# Nanobody variants against a molybdenum cofactor carrier

The target is a molybdenum cofactor carrier from Planctomycetia.

Target sequence: MRLVRVISGGQTGADRAALVAAKAAGLATGGWMPKGFLAHDGERPEFASLYGLREHESPRYPPRTALNVKESDATLRFATDWASPGEALTLKMIERYGRPHLDVTPGRGETVATVVEWLRHHDPHVLNVAGNSERTSPGIEAFVTAFLADVFAQLVRPI

Starting nanobody, numbered sequentially along the chain: EVQLVESGGRLVRTGGSLRLSCAASGLIGDMDFFSWFRQAPGKEREVVADIVFKRGITWHADFVKGRFTISRDNAKNTVYLQMNSLKPEDTAVYYCARGGVYLTPSDYHWGQGTQVTVSS

The two are predicted to dock like this:
């Protein structure tokens, strides 16, 4: 298992859940945020030291989303609304950089075991996690945190 | 419906100053953002400056840093571009554009543009 780092955009929802779950599992964290460490719930400059997040020179989301896809080996996405502008952007970047991706809709059949198998197959060194914000999908942050805690527990410990 | 009305473009001398305005109709969301772009004859449109309207977070392209400043007036739903130390190479049509922080320029709402001409 070569997974060492989990990155995201630092936004509420799936992004934040990934950082929390990865850090708790002893994985390194990182990723790019917009200028000002901009997120829906405020500016988060403390995420630089807490999660190793880096500030893009642009306050827009597309440049940091592109970097997070480009600087990872695979992208795992969590959403209940796949048509949102954020998900459309992330998919465009995944296709541009030719990265493998897996989409998980809470309650729609993808299980912890499915995600573990996918991660073992692609064997990423750096995993990007994206998906809906808490604003777009209330409750998704708590779901993804618990879900990824189970995924990472299986990956960092031999079956 | 969102409408953007640019104003303030005119002829100015080298070293002069000019302020462009972009008045936006409708409600401005928490994550809505505005940009100034410019297009010189025969060149591609290029971004000059960005602002996240409600947060006041800005960005300026390197070729205008120290000379141009993007700003806004919350009460008037208006974005400004203060242009100082103007050079002939700043001659262009200047466009205001509006999007959300997730959108790319192909999905922005664009104004009609305002001509800035800087003479020797």
């Amino acid at each position: 298992m070569r997974l060492v780092r989990v990155i995201s955009g630092g936004q509420t929802g799936a992004d934040r859940a990934a950082l929390v779950a990865a850090k708790a599992a002893g994985l390194a964290t990182g990723g790019w945020m917009p200028k000002g460490f901009l997120a829906h719930d405020g500016e988060r400059p403390e995420f630089a030291s807490l999660y190793g997040l880096r500030e893009h020179e642009s306050p827009r989301y597309p440049p940091r989303t592109a970097l997070n896809v480009k600087e990872s080996d695979a992208t795992l996405r969590f959403a209940t609304d796949w048509a949102s502008p954020g998900e459309a952007l992330t998919l465009k970047m995944i296709e541009r950089y030719g990265r493998p991706h897996l989409d998980v809709t809470p309650g729609r059949g993808e299980t912890v075991a499915t995600v573990v198998e996918w991660l073992r197959h692609h064997d990423p060194h750096v995993l990007n996690v994206a998906g809906n914000s808490e604003r777009t999908s209330p409750g998704i942050e708590a779901f993804v945190t618990a879900f990824l805690a189970d995924v990472f527990a299986q990956l960092v410990r031999p079956i | 419906e969102v409408q953007l009305v640019e104003s303030g473009g005119r002829l100015v001398r080298t070293g002069g100053s000019l302020r462009l305005s972009c008045a936006a109709s409708g409600l401005i969301g928490d994550m809505d953002f505005f940009s100034w772009f410019r297009q010189a004859p025969g060149k591609e449109r290029e971004v000059v400056a960005d602002i996240v309207f409600k947060r006041g977070i800005t960005w300026h392209a390197d070729f205008v840093k120290g000379r141009f400043t993007i700003s806004r007036d919350n009460a008037k739903n208006t974005v400004y571009l203060q242009m100082n130390s103007l050079k002939p190479e700043d001659t262009a049509v200047y466009y205001c554009a509006r999007g959300g922080v997730y959108l790319t320029p192909s999905d922005y709402h664009w104004g009609q543009g305002t001509q800035v001409t800087v003479s020797s």

All structures and binding outcomes here are computed predictions, not laboratory measurements.

## 1. W59V

With W59V in CDR2, predicted binding is weaker than for the starting design, which remains the parent. Trp59 rests against the target's Pro59, and the variant cannot be placed reliably. Valine probably offers the proline ring too little surface to replace a broad indole.

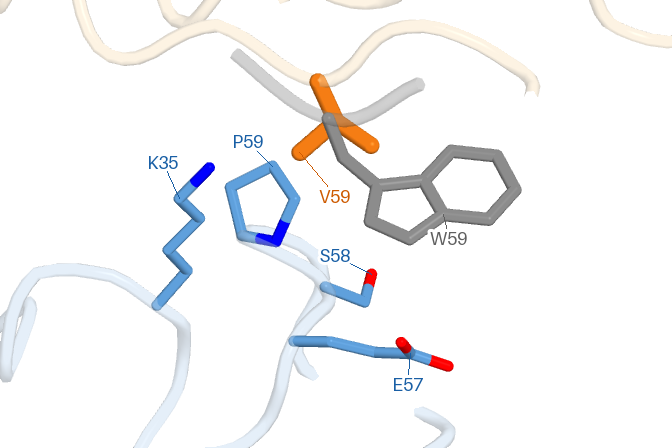
W59V near target Lys35, Glu57 and Pro59, with the old side chain in gray, the new in orange and target residues in blue. Here and below, any dashes link polar atoms that lie close in one sampled model; only those that persist from model to model count as bonds in the text.

## 2. D50T

D50T, also in CDR2, is expected to hurt binding. Asp50 only grazes the target's Pro59 and Arg60, yet the threonine design has no dependable pose. Even without close contact, a negative charge near that arginine may be useful.

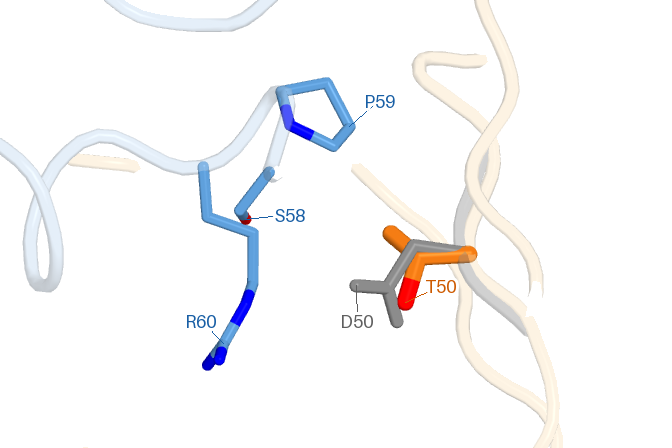
D50T overlaid on the parent's pose, beside target Ser58, Pro59 and Arg60.

## 3. Y102F

The CDR3 change Y102F underperforms the parent in silico. Tyr102 hydrogen-bonds to target Gln11 and His40 and lies against His40, Tyr61, Pro85 and Gly86. Phenylalanine lacks only the hydroxyl, but the complex becomes uncertain, suggesting that this site favors a hydrogen-bonding group.

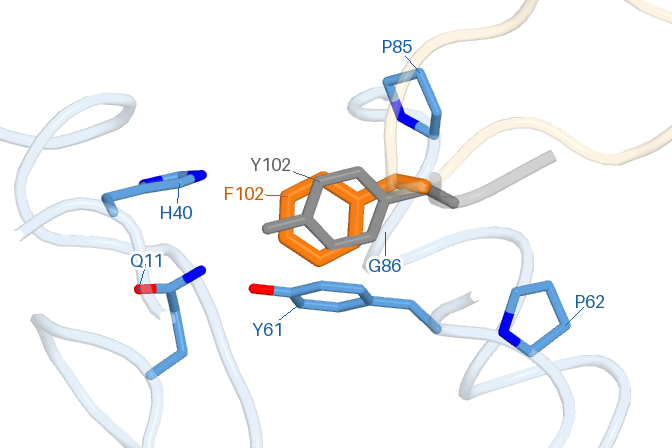
Y102F among target Gln11, His40, Tyr61, Pro85 and Gly86.

## 4. R55Q

R55Q in CDR2 is predicted to diminish binding. Arg55 engages a target loop, touching Leu38, hydrogen-bonding to the Ala39 backbone and forming a salt bridge with Glu43. The variant's contacts are unresolved, but shorter, neutral glutamine cannot supply that charge pair.

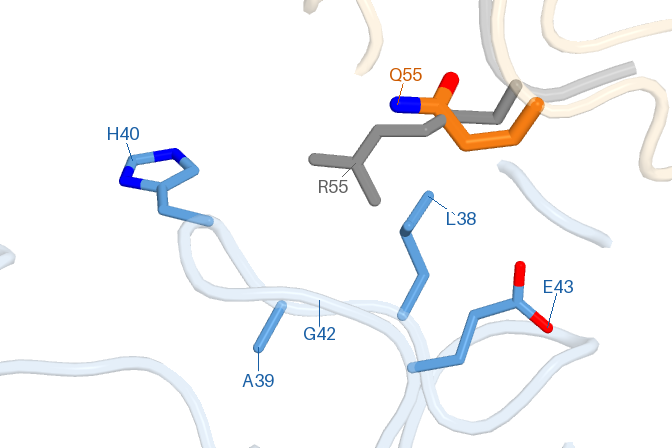
R55Q beside target Leu38, Ala39 and Glu43.

## 5. R55S

R55S also gives weaker predicted binding, so Arg55 stays. No reliable pose emerges, and serine is probably too short to reach target Leu38, Ala39 and Glu43. Together, the two replacements suggest that polarity alone cannot stand in for arginine's length and charge.

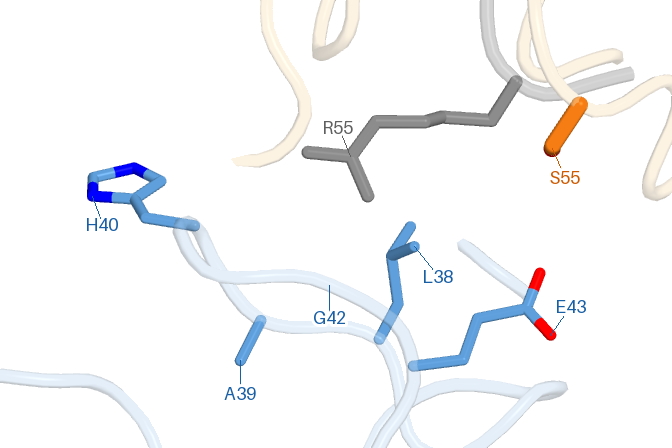
R55S beside target Leu38, Ala39 and Glu43.

## 6. T104E

T104E in CDR3 is predicted to boost binding greatly, and this design becomes the parent. Thr104 merely brushes Pro62 and Lys92, both in target helices. Glu104 settles against the proline and forms a salt bridge with the lysine. Its longer side chain appears to bring a negative charge within reach of a positive partner.

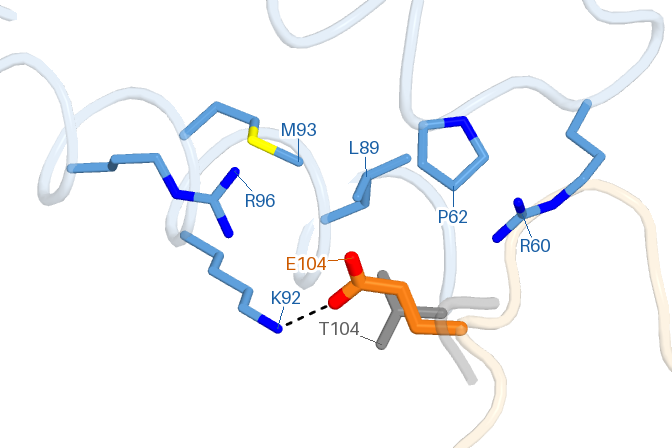
T104E with target Pro62, Leu89 and Lys92.

## 7. Y108D

Predicted binding is much weaker with Y108D in CDR3. The parent's Tyr108 hydrogen-bonds to target Arg60, while the variant has no trustworthy placement. Aspartate complements arginine in charge, but it may fall well short of where the tyrosine ring holds its hydroxyl.

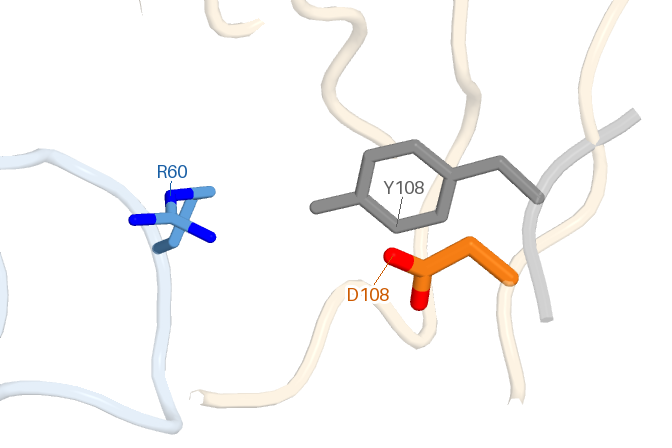
Y108D next to target Arg60.

## 8. I57K

I57K in CDR2 underperforms by a wide margin in silico. Ile57 nestles against target Lys35, Leu38 and Glu43, and the lysine design's pose is uncertain. Any attraction to Glu43 may be outweighed by repulsion from Lys35 and the loss of branched, nonpolar packing.

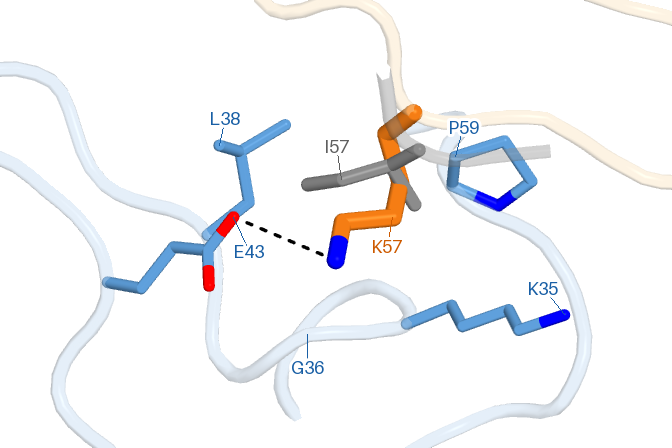
I57K among target Lys35, Leu38, Glu43 and Pro59.

## 9. E104Y

E104Y is expected to hurt binding, and the parent keeps its glutamate. Tyr104 preserves the contact with target Pro62 and adds one with Leu89, but gives up the salt bridge to Lys92. The extra nonpolar contact apparently does not repay the lost charge pair.

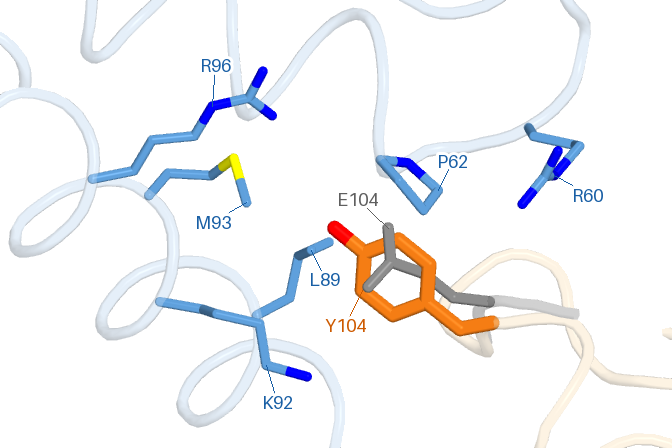
E104Y with target Pro62, Leu89 and Lys92.

## 10. D30Q

In CDR1, D30Q is predicted to diminish binding sharply. Asp30 forms a salt bridge with Arg135 in a target loop, whereas Gln30 hardly meets that residue. The neutral amide seems a poor substitute for a carboxylate here.

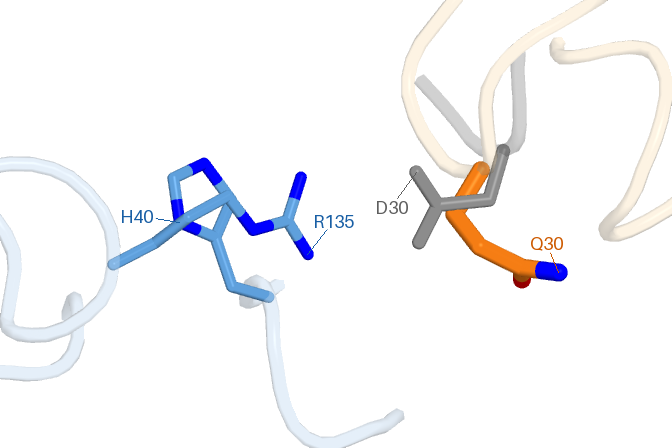
D30Q near target His40 and Arg135.

## 11. Y102E

Y102E outperforms the parent in silico and is carried forward. In the outgoing parent, Tyr102 hydrogen-bonds to target Gln11 and lies against Tyr61, Pro85 and Gly86. Glu102 keeps the Tyr61 contact and hydrogen-bonds to the Gly86 backbone. Read alongside Y102F, this suggests that a hydrogen-bonding tip matters more than a ring.

Elsewhere, binder Ser35 gains a hydrogen bond and Asp50 a salt bridge, both with target Arg60. Binder Leu103 meets target Pro85, while Glu104 leaves target Pro62. Some of the benefit may come from this wider adjustment.

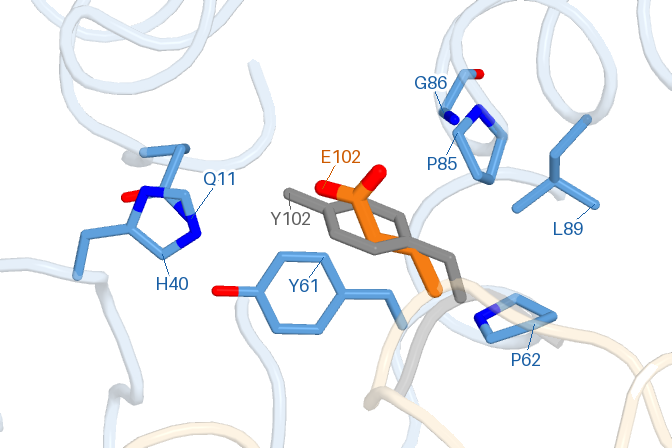
Y102E among target Gln11, Tyr61, Pro85 and Gly86.

## 12. D50P

D50P makes predicted binding far weaker. Asp50 now has a salt bridge to target Arg60, and the proline design cannot be positioned with confidence. As with threonine, the missing charge is a likely cause, and proline may also distort the binder's strand.

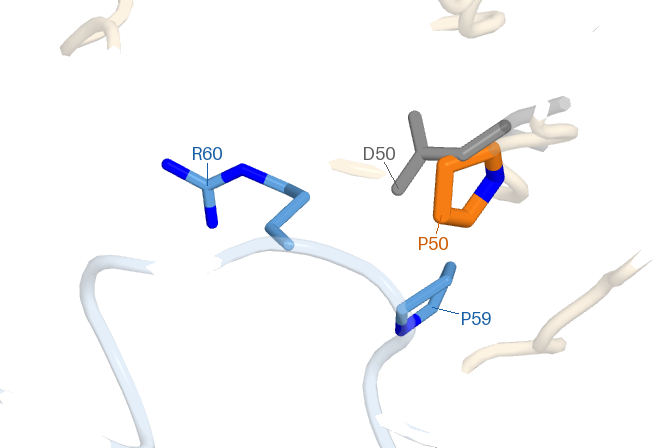
D50P beside target Pro59 and Arg60.

## 13. V101R

The CDR3 change V101R is expected to hurt binding substantially. Val101 sits against target Tyr61, and their backbones share a hydrogen bond. Arg101 retains both interactions and adds packing and a hydrogen bond with target His40. The binder's Glu102 also gains contact with target Pro85 and Gly86, and its Glu104 with target Leu89.

However, binder Asp30 loses its salt bridge to target Arg135, Met31 its contact with target Tyr61, and Arg55 its hydrogen bond to target Ala39. A bulky positive side chain seems to disturb more than it contributes.

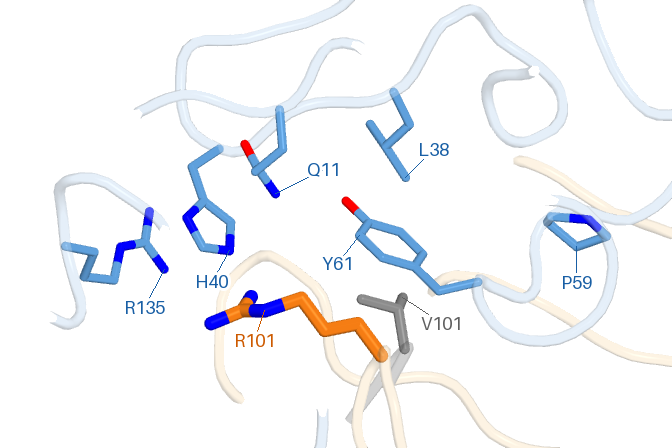
V101R with target His40, Tyr61 and Arg135.

## 14. V101K

V101K likewise underperforms heavily in silico, so Val101 stays. The pose is too uncertain to show whether the contacts with target Tyr61 survive. Both results suggest that this position accommodates a compact, nonpolar residue better than a long, positive one.

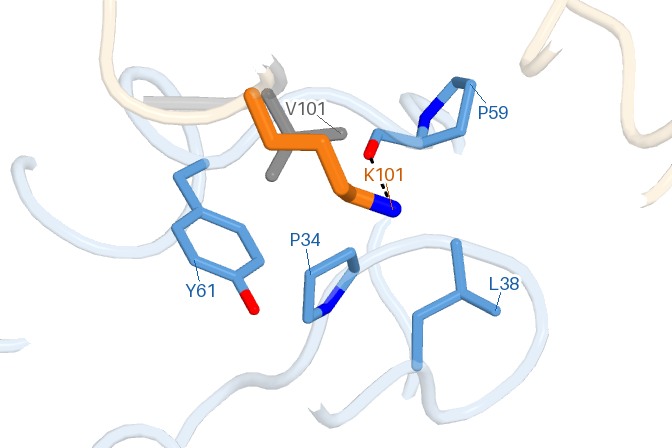
V101K near target Leu38, Pro59 and Tyr61.

## 15. E104D

With E104D, predicted binding is much weaker. Glu104 pairs with target Lys92, but Asp104 makes no consistent target contact, and binder Tyr108 also loses its hydrogen bond to target Arg60. The charge is unchanged, so being one methylene shorter is the likely problem.

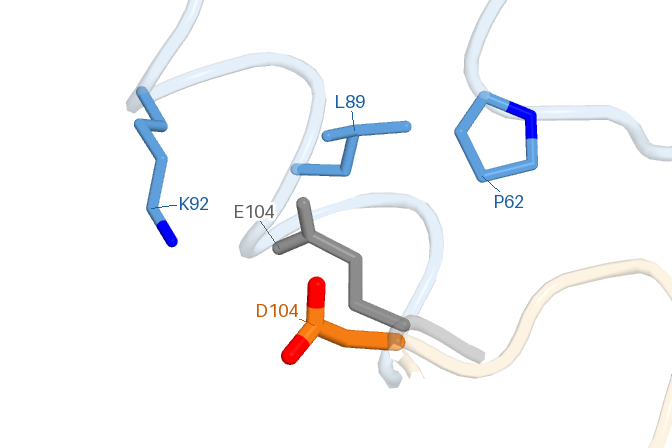
E104D with target Pro62, Leu89 and Lys92.

## 16. F33V

F33V in CDR1 is expected to help binding and is kept. Both phenylalanine and valine lie against target Arg60, so that contact alone does not explain the gain. Binder Trp59 now reaches target Glu57 and Glu104 reaches target Leu89, although Arg55 loses its hydrogen bond to target Ala39. The smaller side chain may let the surfaces settle differently.

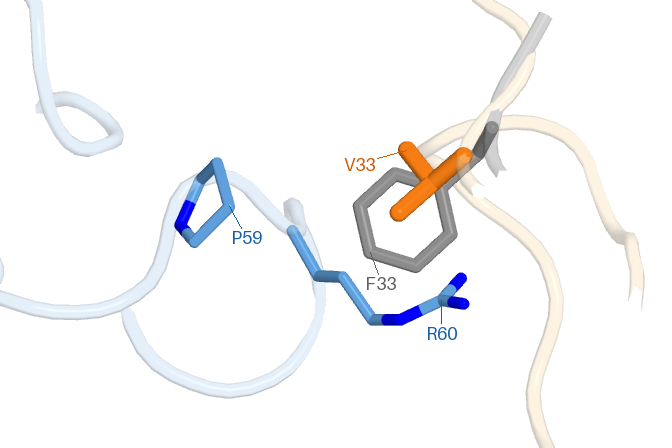
F33V beside target Pro59 and Arg60.

## What the predictions favor

The best design overall carries F33V, Y102E and T104E. It has a confidently modelled interface and far stronger predicted binding than the starting nanobody.

Final sequence: EVQLVESGGRLVRTGGSLRLSCAASGLIGDMDVFSWFRQAPGKEREVVADIVFKRGITWHADFVKGRFTISRDNAKNTVYLQMNSLKPEDTAVYYCARGGVELEPSDYHWGQGTQVTVSS

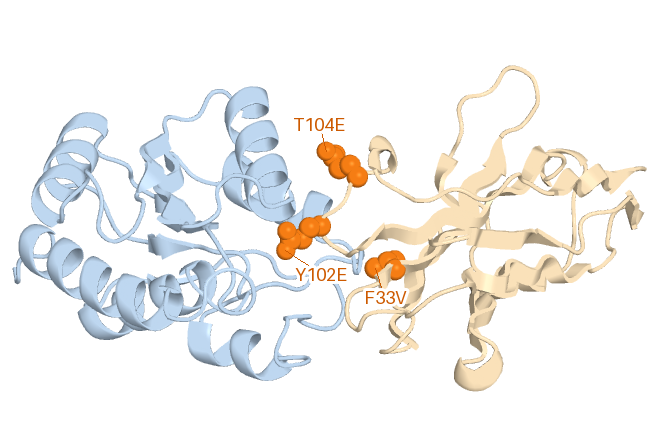
The final complex, with the target in pale blue, the binder in pale orange and the side chains changed by F33V, Y102E and T104E as orange spheres.

The predictions favor acidic binder residues that reach the target's positive side chains: Asp30 for Arg135, Asp50 for Arg60 and Glu104 for Lys92. Target Arg60 is a hub, also meeting the binder's compact Val33 and hydrogen-bonding with its Ser35 and Tyr108.

In CDR3, valine at 101 suits target Tyr61, glutamate at 102 suits the target's Gly86 backbone, and Leu103 covers target Pro85. In CDR2, long Arg55, branched Ile57 and aromatic Trp59 are preferred along the target's loops, where binder Met31 and Val52 add nonpolar contact.

The predictions disfavor neutral replacements for the three salt-bridging acids, long positive residues at binder positions 57 and 101, a ring without a polar group at 102, and shorter side chains at 55, 59, 104 and 108. A complementary charge appears to help only when it can reach its partner.